User: The target is methylated-DNA--protein-cysteine methyltransferase.

Target sequence: MTTSTNTSSHTDPTTEPSGTIGLPVASAPVYSTIIDTEIGPVLLNSDGTHLTGLYLDVSEAIDARLHKTFGVDPTPADDLEIFERTKAQLGEYFAGERTRFDLPLAAKGTEFQRQVWQALTQIPYGSTAGYGELAEMLGRPGAARAVGAANGKNPISIIVPCHRVIGADGSMTGYAWGEANKRHLLTLENSL

Starting minibinder: MDDDDDERREYRRHLEDRIRRARRLIRYLRQQPGSPEIRYYLRIAERVLRFWQRRLERFLRRQ

The predicted pose of the binder on its target:
Amino acid sequence: MTTSTNTSSHTDPTTEPSGTIGLPVASAPVYSTIIDTEIGPVLLNSDGTHLTGLYLDVSEAIDARLHKTFGVDPTPADDLEIFERTKAQLGEYFAGERTRFDLPLAAKGTEFQRQVWQALTQIPYGSTAGYGELAEMLGRPGAARAVGAANGKNPISIIVPCHRVIGADGSMTGYAWGEANKRHLLTLENSL
Amino acid sequence: MDDDDDERREYRRHLEDRIRRARRLIRYLRQQPGSPEIRYYLRIAERVLRFWQRRLERFLRRQ
Repeated sequence: MTTSTNTSSHTDPTTEPSGTIGLPVASAPVYSTIIDTEIGPVLLNSDGTHLTGLYLDVSEAIDARLHKTFGVDPTPADDLEIFERTKAQLGEYFAGERTRFDLPLAAKGTEFQRQVWQALTQIPYGSTAGYGELAEMLGRPGAARAVGAANGKNPISIIVPCHRVIGADGSMTGYAWGEANKRHLLTLENSL
Repeated sequence: MDDDDDERREYRRHLEDRIRRARRLIRYLRQQPGSPEIRYYLRIAERVLRFWQRRLERFLRRQ
């Protein structure tokens, strides 16, 4: 089931009625922490106010930083309020007690990428959507491949629910965070 | 029945892949000139490796 209900708190109210506005643009500084979750350690990024990253493969995230710099190295900051809120809400989510996240989000990416990531936040817990359906939600029929590429570059895993996008045949292959993680999340949400 | 066995093999591969990635990162970092940044990332990578090693040990025990 695909829903058009908009739950993003970062959407500018003067923008298009279709919800084509993307996630806000992330800015410096970059703060980071590592938390343990049911599915493994994850790395969080924030600008101090917004959650700007959630990466399920910490080793890969560190490797990417070492080979591509953002111009500002991340600052460890284990006790930021945004990180505490994220940890708490993830705990509730994995316990089956939370179906929606209430966190300010921002992301680095092209306008199209941020629009795709915003649209992902509208796929309800317990539901899935195809790439073609997502492309149509964005007003870009025929852009399923480009949507898939943007989905795979999602910087805020789980909370921006790229795991809820599946192939037309139910295929789970080719996901940035691996079939095991995707299967776990969808099973938790009763979507399988 | 085969679906459950496939899921278990997939999860084992996932755990082994996470360990392999963490070991590769540690090896790379140990070859770099020392700096506060390199030491911080090395500490994180070692924490990640230990997490996945413990998870694999538990999985293999099947308890």

Expert: All structures and binding effects here are computed estimates that only experiments could confirm.

User: Binder E37, on helix 2, lies near target D73. What does E37L do?

Expert: Predicted affinity increases, and this variant becomes the parent. L37 packs against target D73 and P74. It probably helps by replacing repulsion between two acids with a nonpolar contact.

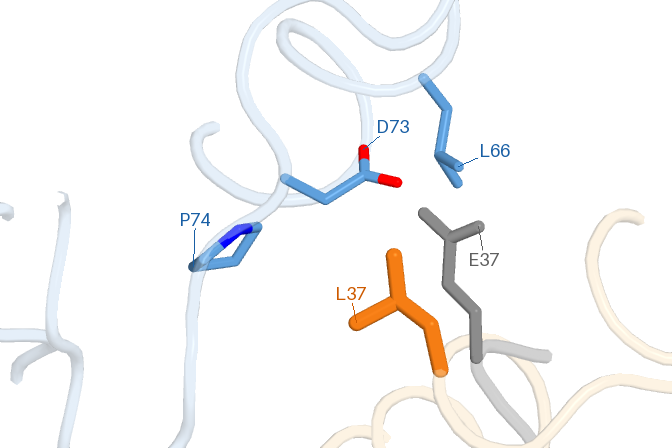
E37L beside target L66, D73 and P74, with the old side chain gray, the new one orange and target residues blue. Only one of the repeated predictions is pictured each time, with dashes for its possible hydrogen bonds; the text follows the consensus of the predictions, so the two can differ.

User: What about H14F+V48P+W52L? On helix 1, H14 touches target A180; on helix 2, V48 touches target P41 and V58, and W52 target G40 and P41.

Expert: Predicted affinity is about unchanged, so the parent stays. The binder docks differently, with F14 against target E38, P48 against target D36 and L52 lacking a steady partner. This says little about each mutation in the original pose.

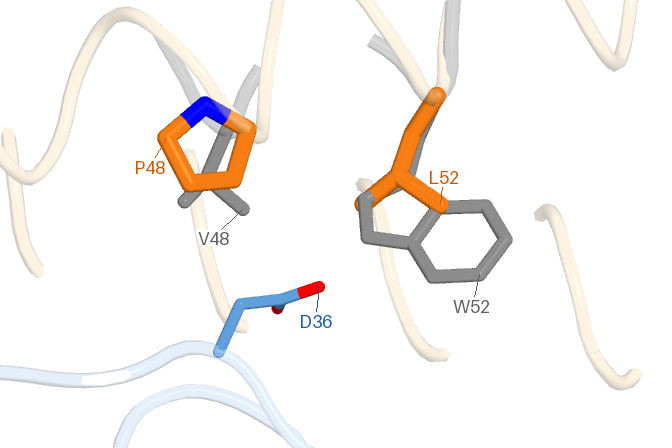
V48P+W52L with target D36, the old binder overlaid on the new pose.

User: R21, on helix 1, forms salt bridges with target D57 and E60. How does R21K fare?

Expert: It is predicted to be tolerated, without displacing the parent. K21 bridges only to D57, so retaining a positive charge by this acidic patch may be enough.

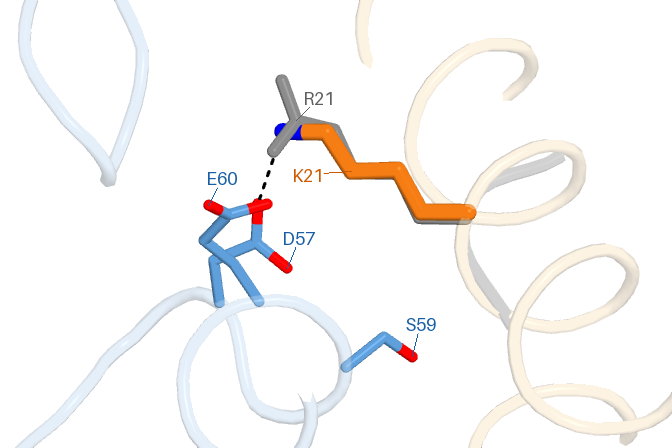
R21K with target D57, S59 and E60.

User: Further along helix 1, Y28 rests on target L66. And Y28K?

Expert: The modelled interaction holds steady, and the parent is kept. K28 forms a salt bridge with target D63, which may offset both Y28 and binder Y41 losing contact with L66.

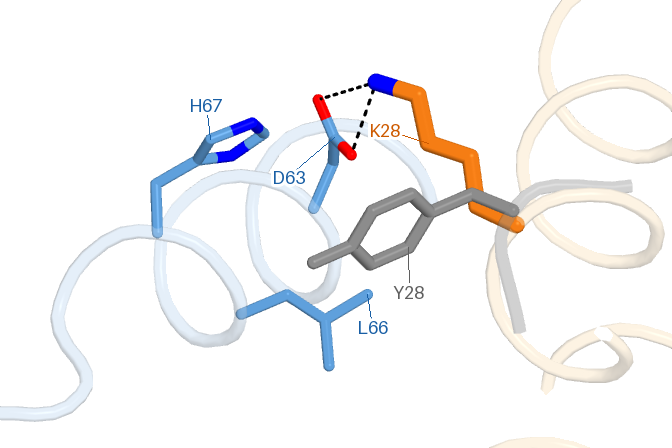
Y28K with target D63, L66 and H67.

User: R47, on helix 2, lies against target I34 and pairs with target D36. What happens with R47Q?

Expert: Predicted affinity decreases. Q47 still touches I34, but a neutral amide cannot form the salt bridge to D36, which is the likely cost.

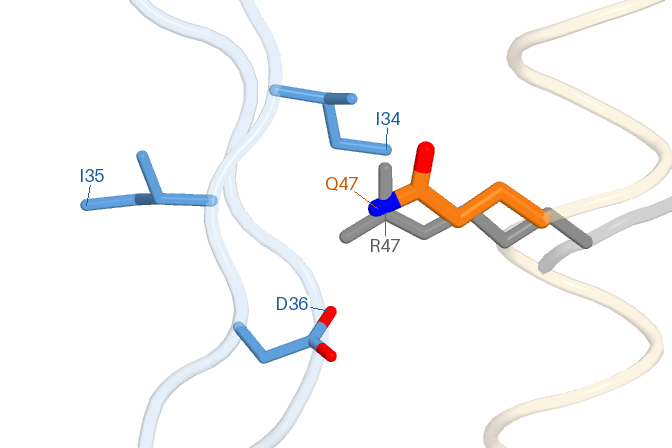
R47Q with target I34, I35 and D36.

User: How about R21H+F51H+W52G? R21 pairs with target D57 and E60. On helix 2, F51 and W52 both cover target G40 and P41, and F51 also reaches target D36.

Expert: The modelled interaction gets much weaker. H21 touches target S59 and E60 without salt bridges, H51 keeps G40 and P41, and G52 has no steady contact. Lost charge, lost packing and glycine's poor fit in helices could all contribute, but cannot be separated here.

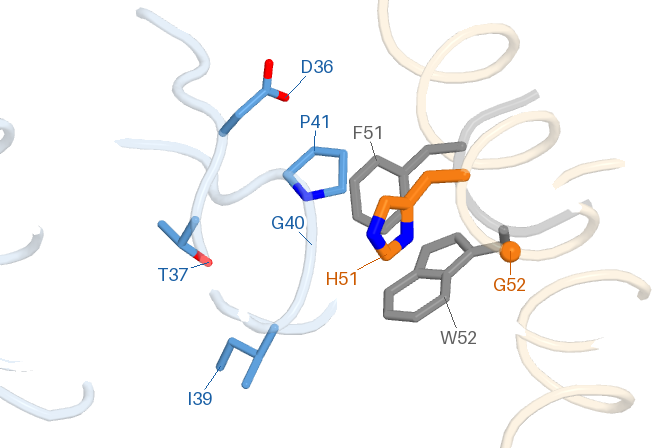
F51H+W52G with target D36, T37, I39, G40 and P41.

User: R55, on helix 2, hydrogen-bonds to the backbone of target E38. What does R55K change?

Expert: It is predicted to be damaging. K55 only grazes E38. The charge is preserved, so arginine's reach and hydrogen-bonding geometry probably matter.

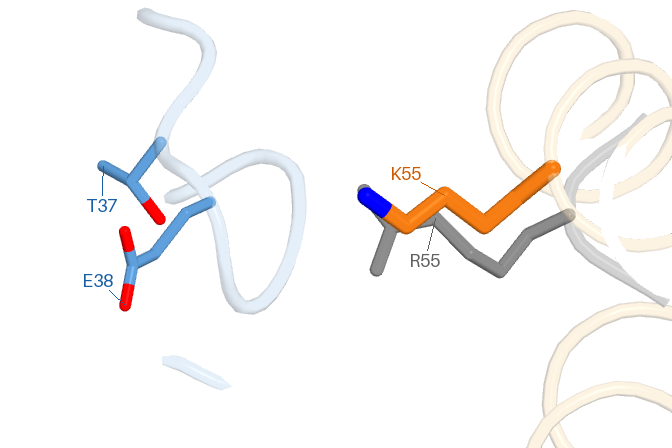
R55K with target T37 and E38.

User: In the parent, Y41 on helix 2 contacts target I62, L66 and P74. What about Y41M?

Expert: Predicted affinity decreases sharply. M41 keeps I62 and L66 and adds target R65, but loses P74. A flexible chain may fill this site less well than a flat ring.

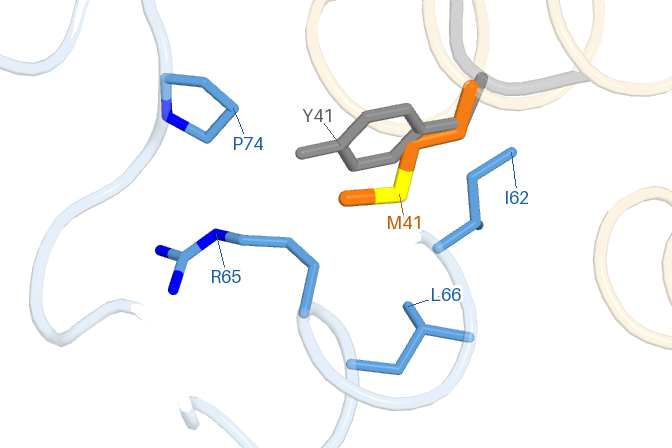
Y41M with target I62, R65, L66 and P74.

User: What does W52L do alone, given that W52 covers target G40 and P41?

Expert: The modelled interaction becomes far weaker. Like G52, L52 finds no steady partner, suggesting that this loop needs a larger side chain to reach it. The earlier tolerance of W52L came with other mutations and a different pose.

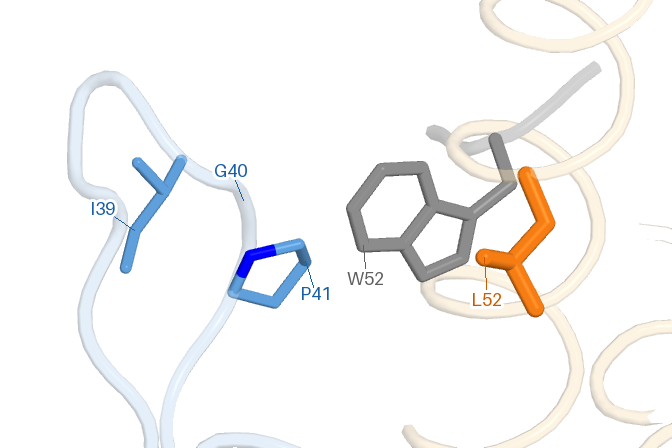
W52L with target I39, G40 and P41.

User: A22, on helix 1, just brushes target S59. And A22T?

Expert: Predicted affinity decreases, even though T22 hydrogen-bonds to S59. Binder H14 loses target A180, so the branched threonine may be shifting or straining the helix.

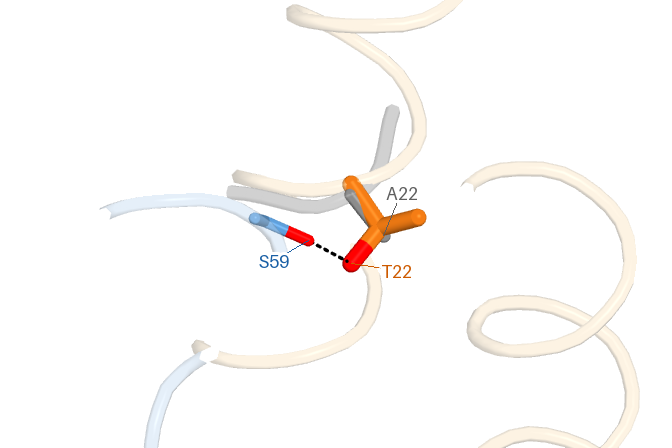
A22T with target S59.

User: Returning to R55 and its hydrogen bond to the target E38 backbone, how does R55Y fare?

Expert: The modelled interaction gets weaker. Y55 hardly reaches E38, and contacts elsewhere rearrange, with binder E10 losing its salt bridge to target R183. As with lysine, the missing backbone hydrogen bond is a likely cause.

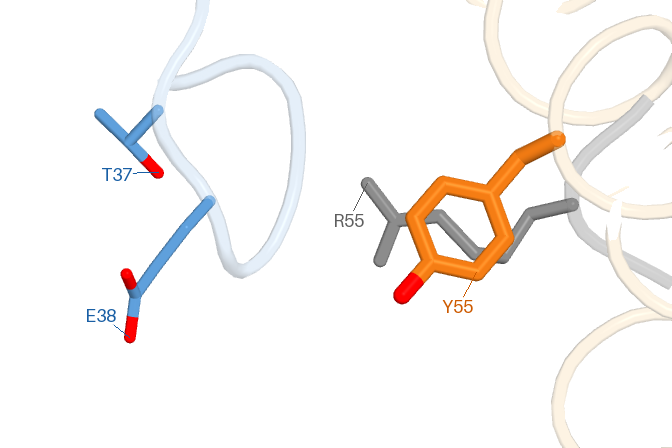
R55Y with target T37 and E38.

User: What about D4E+R21K+F51W? D4, on helix 1, has no steady target contact, R21 pairs with target D57 and E60, and F51 touches target D36, G40 and P41.

Expert: The combination is predicted to be advantageous and becomes the parent. E4 stays clear of the target, K21 pairs with D57, and W51 lies on G40 and P41. The broader ring might cover that loop better, and R21K alone was neutral, but no variant separates F51W from D4E.

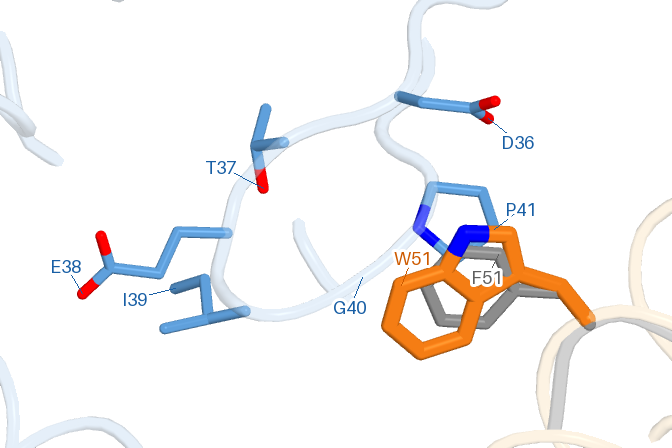
F51W with target D36 through P41.

User: Y41 still contacts target I62, L66 and P74. What happens with Y41I?

Expert: It is predicted to be severely damaging. I41 retains only I62, while binder L37 loses P74 and binder I44 loses I62. With methionine also faring poorly, the site seems to need tyrosine's shape as well as a hydrophobic surface.

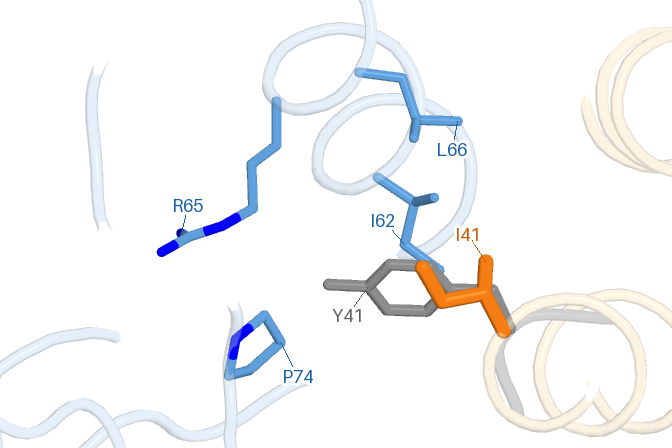
Y41I with target I62, R65, L66 and P74.

User: I44, on helix 2, sits against target I34 and I62. What does I44A do?

Expert: Predicted affinity hardly moves, and the parent remains. A44 makes only glancing contact with I34. New contacts elsewhere, including a hydrogen bond from binder Y40 to target D78, may compensate.

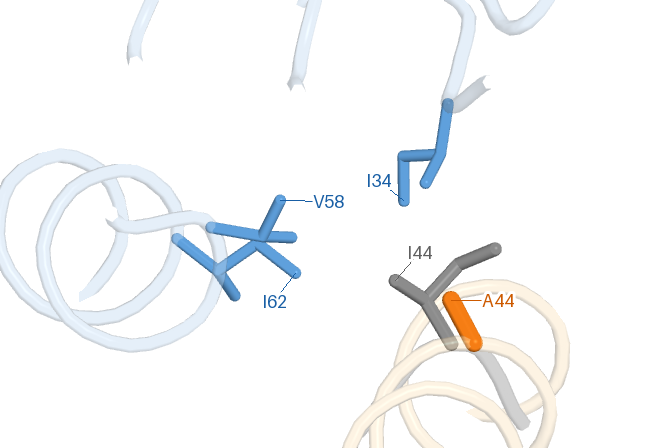
I44A with target I34, V58 and I62.

User: W52 still lies over target G40 and P41. How about W52Y?

Expert: The modelled interaction gets stronger, making this the new parent. Y52 packs on P41, binder W51 gains target I39, binder R18 hydrogen-bonds to the target L56 backbone, and binder E7 pairs with target R183. Unlike leucine or glycine, tyrosine preserves a ring against the proline, and its smaller size relative to tryptophan may let the binder settle better.

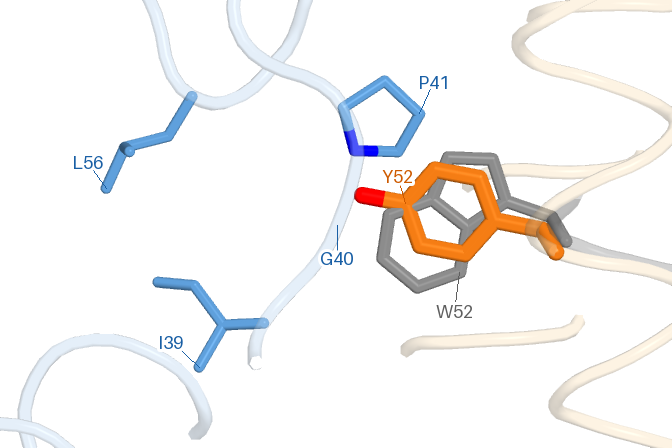
W52Y with target I39, G40, P41 and L56.

User: L25, on helix 1, touches target S59 and I62. And L25F?

Expert: Predicted affinity decreases steeply. F25 keeps both contacts and adds target D63, but binder E7 loses its salt bridge to target R183, and binder R18 its hydrogen bond to the target W177 backbone. The bulkier ring may push helix 1 out of place.

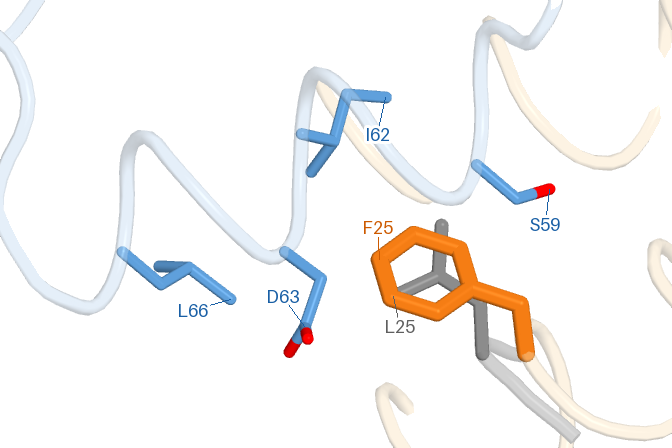
L25F with target S59, I62, D63 and L66.

User: Which design is best overall?

Expert: The one carrying D4E+R21K+E37L+F51W+W52Y. Its predicted affinity is far higher than the starting binder's, and its interface is modelled with confidence.

Final sequence: MDDEDDERREYRRHLEDRIRKARRLIRYLRQQPGSPLIRYYLRIAERVLRWYQRRLERFLRRQ

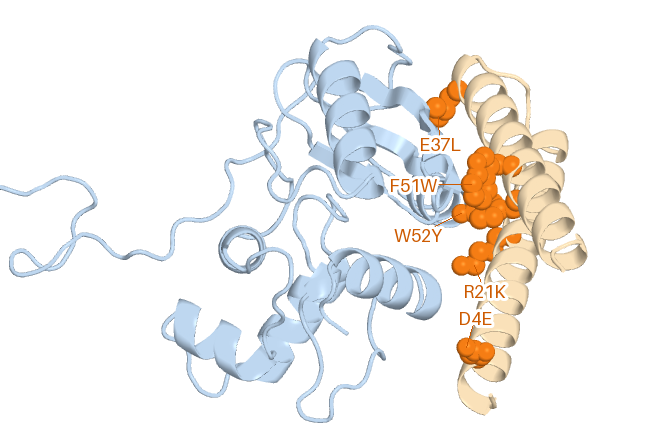
The final complex, with the target pale blue, the binder pale orange and side chains that differ from the start as orange spheres.

User: What does this target want from a binder?

Expert: On binder helix 2, the predictions favor tyrosine at 41 against target I62, L66 and P74, and aromatic rings at 51 and 52 over the target's I39–P41 loop. They favor arginine at 47 for target D36 and at 55 for the target E38 backbone, and leucine over an acid at 37, near target D73.

On helix 1, they favor small alanine at 22 and leucine at 25, while arginine or lysine at 21 suits target D57 and E60. Binder E7 and E10 pair with target R183, and R18 with target D57, though none was varied. Binder positions 28 and 44 appear more forgiving.

The predictions argue against removing the rings at 41 or 52, replacing the arginines at 47 or 55, and adding bulk at 22 or 25, even when it creates a new contact.